Nanobody variants against a Methylomonas DUF192 domain-containing protein

Target sequence: MALWVSVAADRDSRERGLMHRRELGRREGMLFVYPSARRISIWMKNTLLPLDVLFLDDSGRVVAILDNLPPCRRDPCRVYQMARATKYMLEVNAGFAADNGISIGQALALPEVPYVEE

Starting nanobody, numbered sequentially like the target: QVKLQESGGGLVQPGGSLRLSCASSVPLSSIEAMGWYRQAPGKQRELVAGIATDGEISYADSVKGRFTISRDDAKNTVFLQMNSLTTEDTAVYYCNAVVTKRGRRTEYWGQGTQVTVSS

Computed backbone of the complex, before any changes:
Amino acid sequence: MALWVSVAADRDSRERGLMHRRELGRREGMLFVYPSARRISIWMKNTLLPLDVLFLDDSGRVVAILDNLPPCRRDPCRVYQMARATKYMLEVNAGFAADNGISIGQALALPEVPYVEE
Amino acid sequence: QVKLQESGGGLVQPGGSLRLSCASSVPLSSIEAMGWYRQAPGKQRELVAGIATDGEISYADSVKGRFTISRDDAKNTVFLQMNSLTTEDTAVYYCNAVVTKRGRRTEYWGQGTQVTVSS
């Protein structure tokens, strides 16, 4: 399935993410890009939609999946941290990975990202 | 290889309208999904609207109700009708096409067309 991908490659856009979105199309996703690999920590604060989160290595290969993360509208919000360092994280609708048969080790094509900011 | 050519950008006053066109060098039926993205100075490129061959359409929240994406298969062209424009809509608008062949995903981008909303 082809995705329309928005890229979050600076600090402000990564922090905002998909917060406050009331809809996310079945073909929509947000790719978070960091300047260097790290053990990414995320939360679902102010995220109104349940999401799948796919962590990708430099070649676009899935190294971890957090499936069906629930919305979090009020503190405290759970923090989810990767065990492995990655540079890329893709957020999509909950159920996307299962519906598309996506598993760890599968390669996904990444969009071009011309600029990455701390 | 898909070539995309945008047209229809320009200068318009707030509250005005513009219609962008994106002509494809190949039939639209051979393209899995097309979309319009925009990039304002100092900002990341963002999805504005998308249209897929299965009929699925998506809009950014900031443009819902004001923008309409459509396609004309006979002309190999996708359109973006932009109404009720504000200064926040000022950006370069890019056409995007996604083609999947033999499990390989390829994206194609147009050169972009400038939209400037200013009084």

All structures and binding outcomes described here were computed, and none was measured.

1. M34→F/G50→F was a far poorer predicted binder than the starting nanobody, which remained the parent sequence. The backbone of M34 in CDR1 had hydrogen-bonded to target W4, and G50 in CDR2 had only grazed the same tryptophan. The variant could not be placed on the target with confidence. Two new aromatic rings may have crowded this area, though their effects could not be separated.

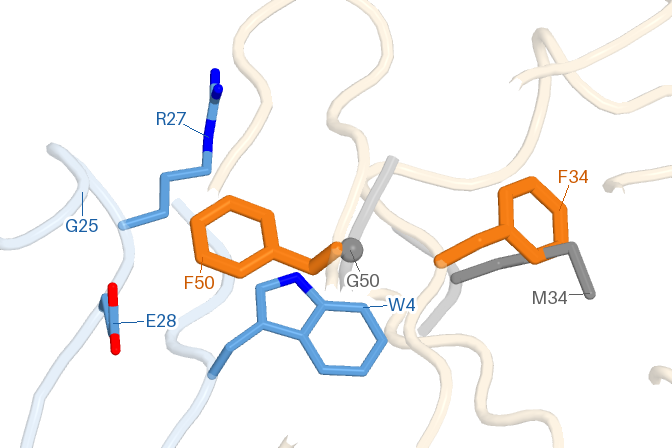
M34→F and G50→F near target W4, G25, R27 and E28, with old side chains in gray, new ones in orange and target residues in blue. Dashes in these pictures mark polar contacts in a single prediction; the text goes by what most predictions agree on, which may be fewer bonds.

2. A33→L gave a large predicted gain and became the parent sequence. In CDR1, alanine had rested against target W4 alone, whereas leucine also reached A2 and L3. The larger nonpolar side chain probably covered this hydrophobic stretch more fully. The gain came even though the binder's V98 left target A2 and its E56 lost a hydrogen bond to the backbone of target R26.

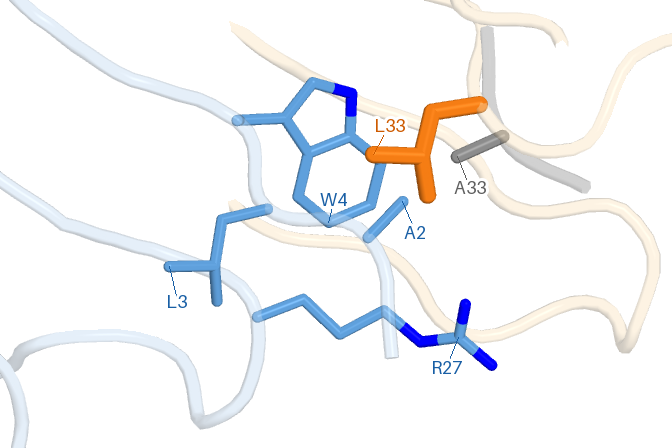
A33→L beside target A2, L3, W4 and R27.

3. G50→A came out far behind in the prediction and was dropped. Glycine had lain at the edge of contact with target W4, and adding just a methyl group left no reliable binding pose. The position may have no room for a side chain, or may need a backbone shape that favors glycine. Either would also account for the result with phenylalanine in variant 1.

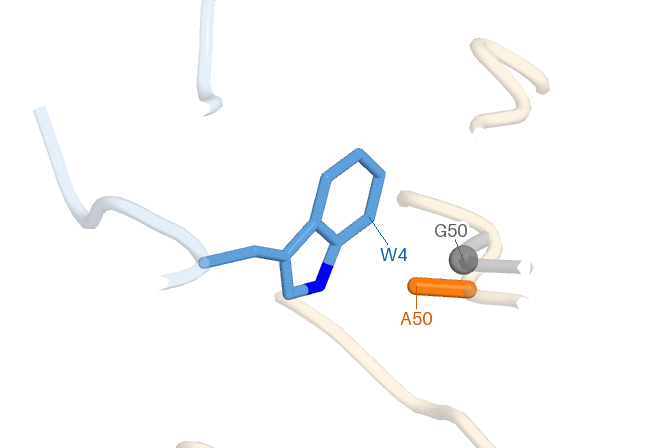
G50→A next to target W4.

4. With G35→E/D54→L/R105→K, the predicted loss was large, and the parent sequence stayed. G35 in CDR1 had brushed target W4, and D54 in CDR2 had formed a salt bridge with target R27. R105 in CDR3 had hydrogen-bonded to the target's L3 backbone while lying against A109 and P111. No dependable pose emerged. A charge introduced near the tryptophan and the removal of an acid near the arginine were both plausible causes.

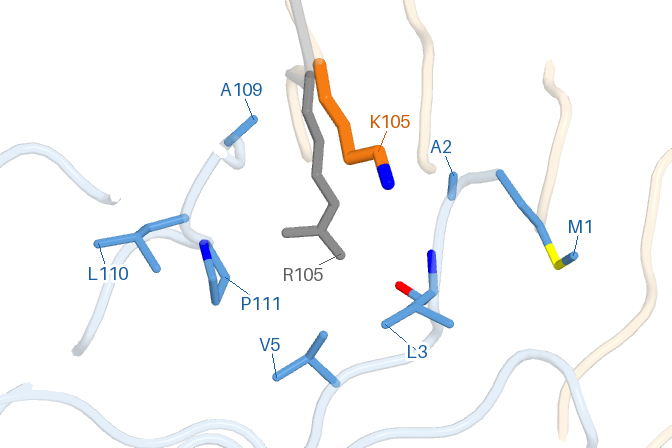
R105→K overlaid on the parent's pose, near target L3, V5, A109 and P111.

5. E32→R/A52→Y was a much poorer predicted binder and was not kept. E32 in CDR1 had touched target A2 and hydrogen-bonded to its backbone, while A52 in CDR2 had sat against target W4. The variant's position on the target was uncertain. Tyrosine may have been too large for the alanine's space, and arginine may have been repelled by the nearby target R27.

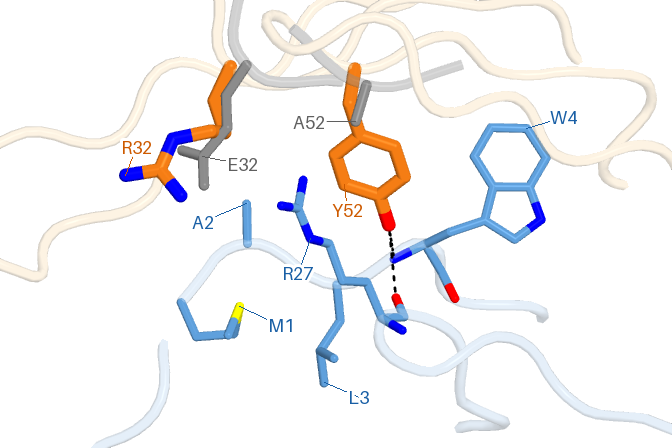
E32→R and A52→Y with target A2, L3, W4 and R27.

6. G50→A/E56→Y/S58→A, all in CDR2, came out far behind the parent sequence in the prediction and was discarded. E56 had made salt bridges with target R26 and R27. S58 had contacted target W4 and hydrogen-bonded to E28. The replacements removed the charge and the hydroxyl behind these polar contacts, and no trustworthy pose remained. Since G50→A had done as much alone, the variant said little about the other two changes.

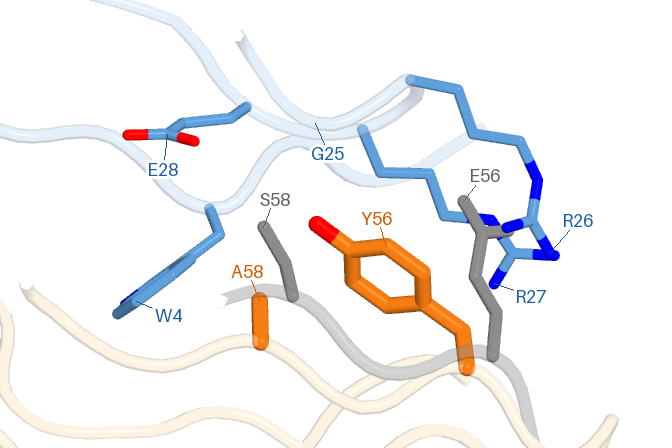
E56→Y and S58→A facing target W4, R26, R27 and E28.

7. E32→R/A52→I/E107→S brought a large predicted loss, leaving the parent sequence in place. Besides altering the binder residues against target A2 and W4, it replaced E107 in CDR3, which had touched target P111 and hydrogen-bonded to the E112 backbone. The complex could not be modelled with confidence. As in variant 5, arginine at 32 came with a larger residue at 52, so either or both could have been responsible.

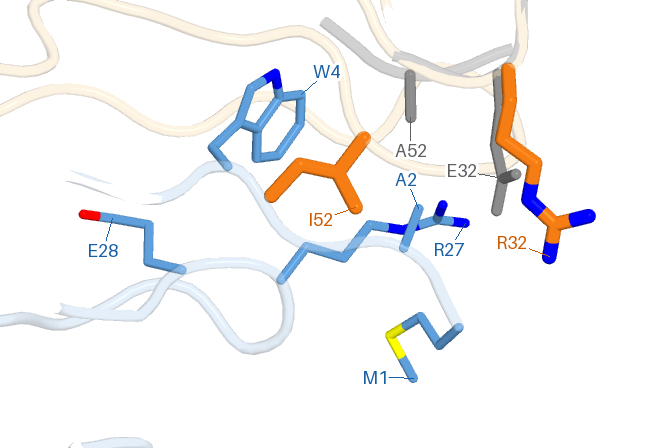
E32→R and A52→I superimposed on the parent's pose, around target A2, W4 and R27.

8. G50→D/Y59→K was a far poorer predicted binder and was set aside. These CDR2 residues had made only glancing contact, G50 with target W4 and Y59 with target E28. The variant found no convincing pose. That fitted the earlier suggestion that position 50 tolerates no side chain, and left the effect of the lysine unknown.

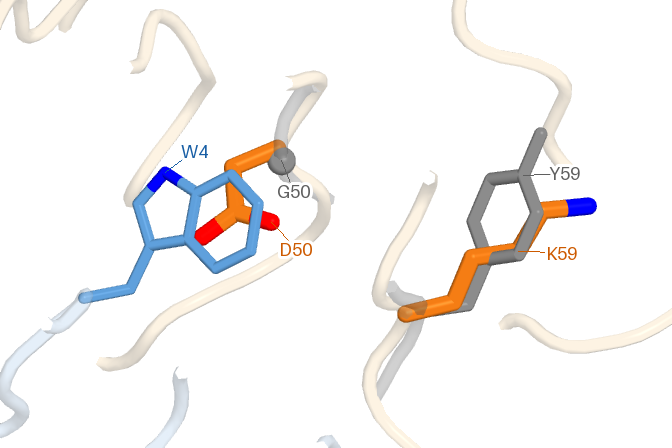
G50→D and Y59→K laid onto the parent's pose, with target W4.

9. E32→D/S58→E/R105→Y came out ahead in the prediction and became the parent sequence. Y105 kept the arginine's hydrogen bond to the target's L3 backbone, added one to the V5 backbone, and lay against L3, V5, A109, L110 and P111. An aromatic ring probably suited this nonpolar patch better than a charged chain. E58 traded the serine's contacts with target W4 and E28 for contacts along G25 to R27, including hydrogen bonds to the R26 and R27 backbone. D32 still touched target A2 but no longer hydrogen-bonded to it.

The pose also shifted. The binder's Y37 settled against target W4 and its N96 formed a hydrogen bond to that residue, while its M34, Y37 and Q44 lost their earlier hydrogen bonds. No single change could be credited with the gain.

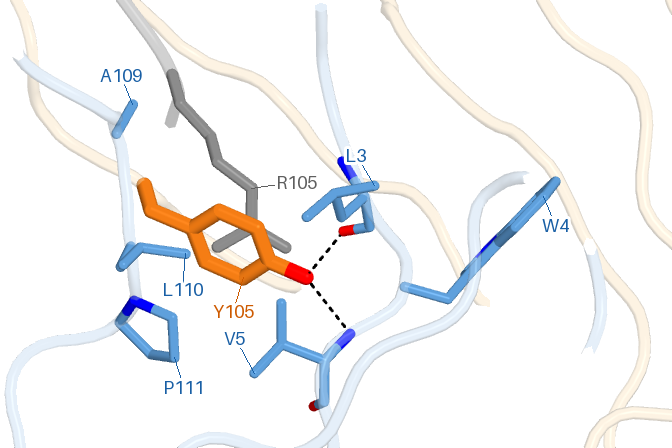
R105→Y among target L3, W4, V5, A109, L110 and P111.

10. I57→T/G103→M was a better predicted binder and was carried forward. Where G103 in CDR3 had scarcely reached target A109, methionine lay across A107, L108 and A109. Neither isoleucine nor threonine at 57 in CDR2 held a lasting contact with the target. The flexible, nonpolar methionine was the likelier source of the gain, although it was not tried alone. The binder's E58 also came against target W4 and close to the like-charged E28.

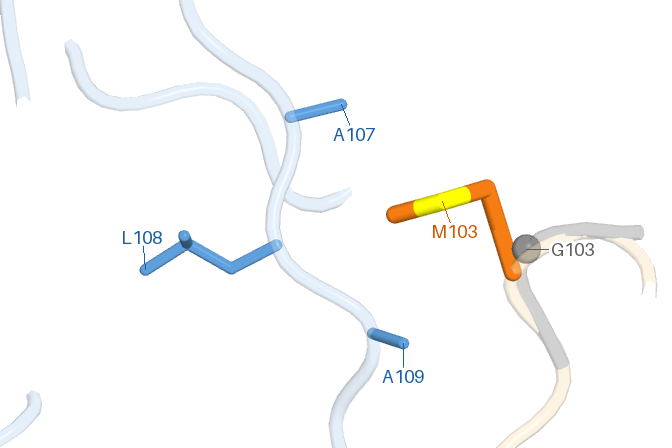
G103→M alongside target A107, L108 and A109.

11. E56→D/E107→Q produced a predicted gain and became the parent sequence. The shorter acid at 56 kept the salt bridges to target R26 and R27. E107 by then had no stable target contact, whereas Q107 hydrogen-bonded to the backbone of target V5, perhaps because an amide can donate a hydrogen bond and a carboxylate cannot. Elsewhere, the binder's V98 met target W4 and the backbone of Y105 paired with that of target L110. The two changes shared the credit.

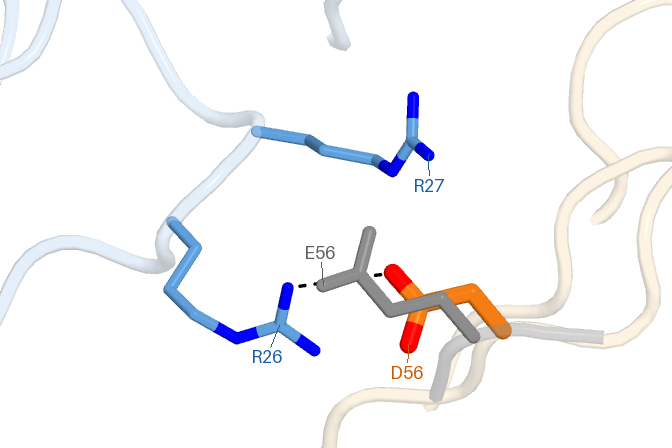
E56→D opposite target R26 and R27.

12. D56→Q/M103→L came out far behind in the prediction, so the parent sequence was retained. Neutral Q56 lost the salt bridges and only skimmed target R26 and R27. L103 still touched target A107 and A109 but missed L108. A backbone hydrogen bond from the binder's T57 to target R26, present in the parent, also disappeared. Both the missing charge and the shorter reach of leucine could have contributed.

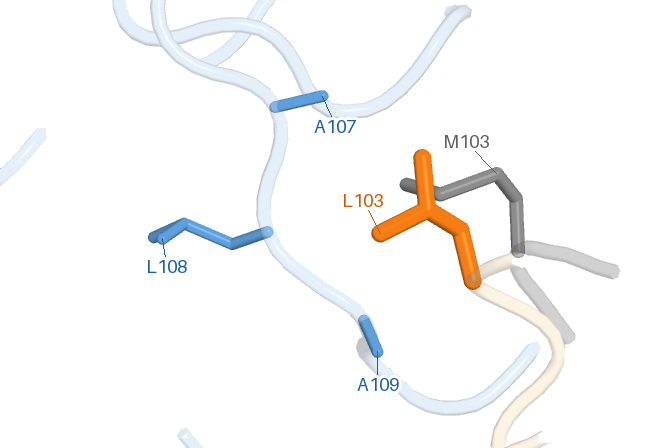
M103→L with target A107, L108 and A109.

13. The predicted loss for E58→D/T100→L/Q107→I was large, and the variant was not kept. D58 formed a salt bridge with target R26 but gave up the glutamate's packing and its hydrogen bonds to the R26 and R27 backbone, probably for want of length. I107 could not reproduce the glutamine's hydrogen bond to target V5. In CDR3, T100 had grazed target A109, and L100 rested on A2 instead. The new contacts apparently did not make up for those lost, which included the backbone pairing of Y105 with target L110.

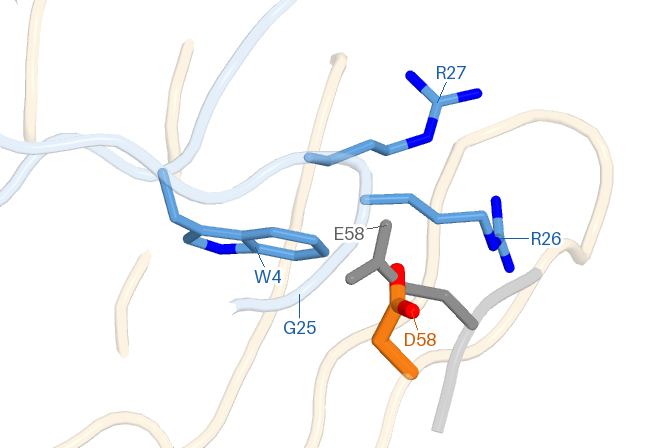
E58→D near target W4, G25, R26 and R27.

14. N96→L/Y105→D, both in CDR3, was a much poorer predicted binder and was dropped. L96 lost the asparagine's hydrogen bond to target W4 and hardly reached it. D105 made backbone hydrogen bonds with target L110 and E112, but lost those to L3 and V5 and packed only against P111. A small acid was probably a poor cover for the hydrophobic patch, though the change at 96 may also have mattered.

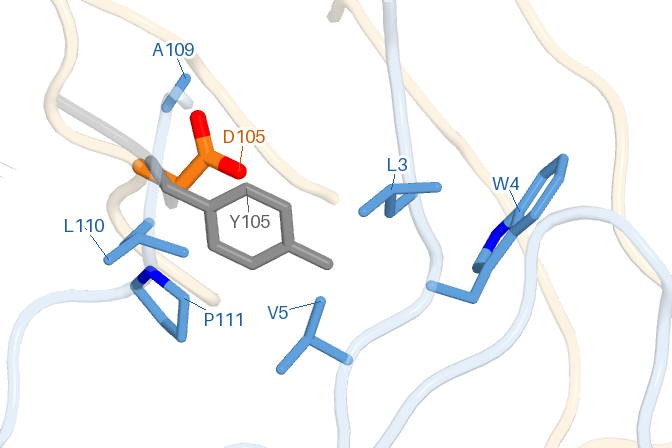
Y105→D amid target L3, W4, V5, A109, L110 and P111.

15. D56→E/T57→L came out behind in the prediction, and the parent sequence stood. E56 preserved the salt bridges to target R26 and R27, but L57 lacked the threonine's backbone hydrogen bond to R26. The binder's D54 gained a salt bridge with target R27, while its V98 left target W4. A backbone bond does not need a particular side chain, so the changes may have acted by nudging CDR2 out of position.

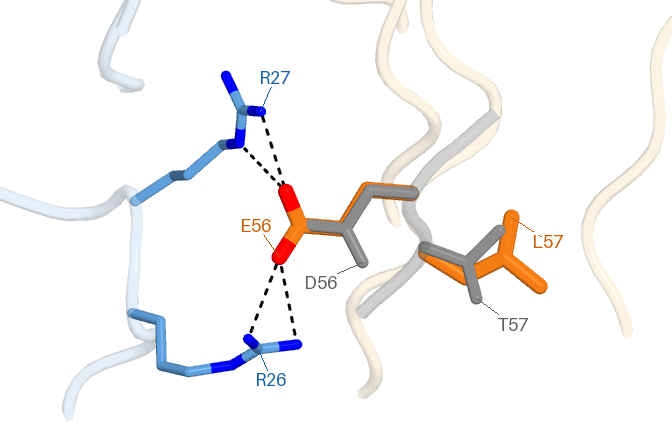
D56→E and T57→L beside target R26 and R27.

16. L33→E/Y105→N gave a large predicted loss and was discarded. In the parent sequence, L33 had lain against target A2, L3, W4 and R27, and Y105 had spanned L3, V5 and A109 to P111. With polar residues in both places, no credible pose was found. The likely cause was the loss of nonpolar packing at one or both sites.

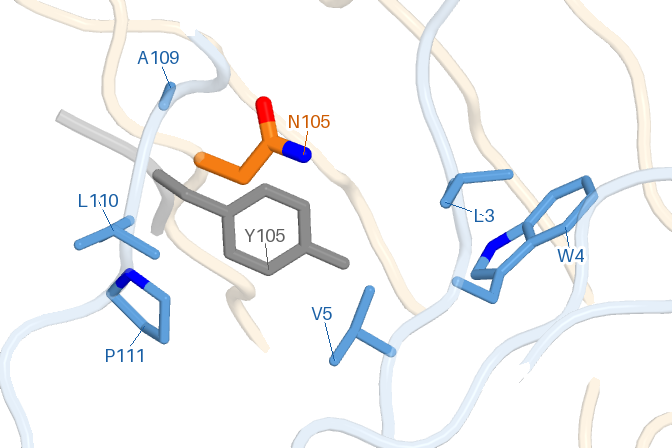
Y105→N overlaid on the parent's pose, with target L3, W4, V5, A109, L110 and P111.

The best design overall was variant 11, a far better predicted binder than the starting nanobody, with a confidently modelled interface. It carried E32→D/A33→L/E56→D/I57→T/S58→E/G103→M/R105→Y/E107→Q.

Final sequence: QVKLQESGGGLVQPGGSLRLSCASSVPLSSIDLMGWYRQAPGKQRELVAGIATDGDTEYADSVKGRFTISRDDAKNTVFLQMNSLTTEDTAVYYCNAVVTKRMRYTQYWGQGTQVTVSS

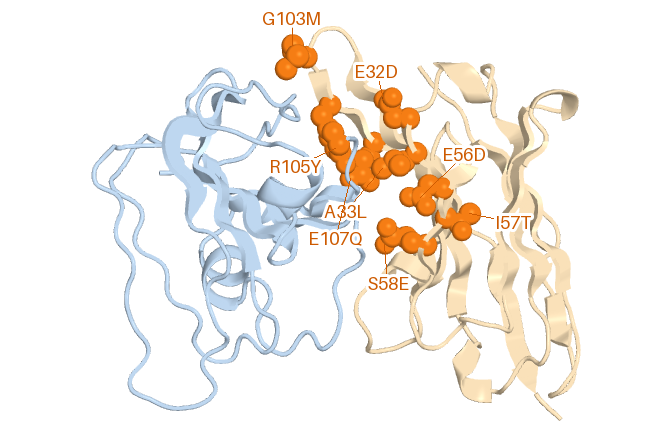
The final complex, with the target in pale blue, the binder in pale orange and the side chains that differ from the start as orange spheres.

The predictions favored a binder that covered the target's A2 to V5 stretch and its A107 to P111 loop with mostly nonpolar side chains. Leucine at binder position 33 had the clearest support, as the only change to give a predicted gain on its own. Tyrosine at 105 bridged the two patches, and methionine at 103 extended along the loop. Y37, L47 and V98 packed around target W4, while the amide residues N96 and Q107 hydrogen-bonded to W4 and the V5 backbone. At target R26 and R27, the predictions favored an acid at 56, preferably aspartate, with threonine at 57 and a glutamate at 58 long enough to reach the target backbone.

The clearest thing to avoid was replacing G50, where even alanine brought a large predicted loss. The predictions also went against small or charged polar replacements for L33 and Y105, a neutral residue at 56, and arginine at 32 paired with a bulky residue at 52, although these were only tried in combination with other changes.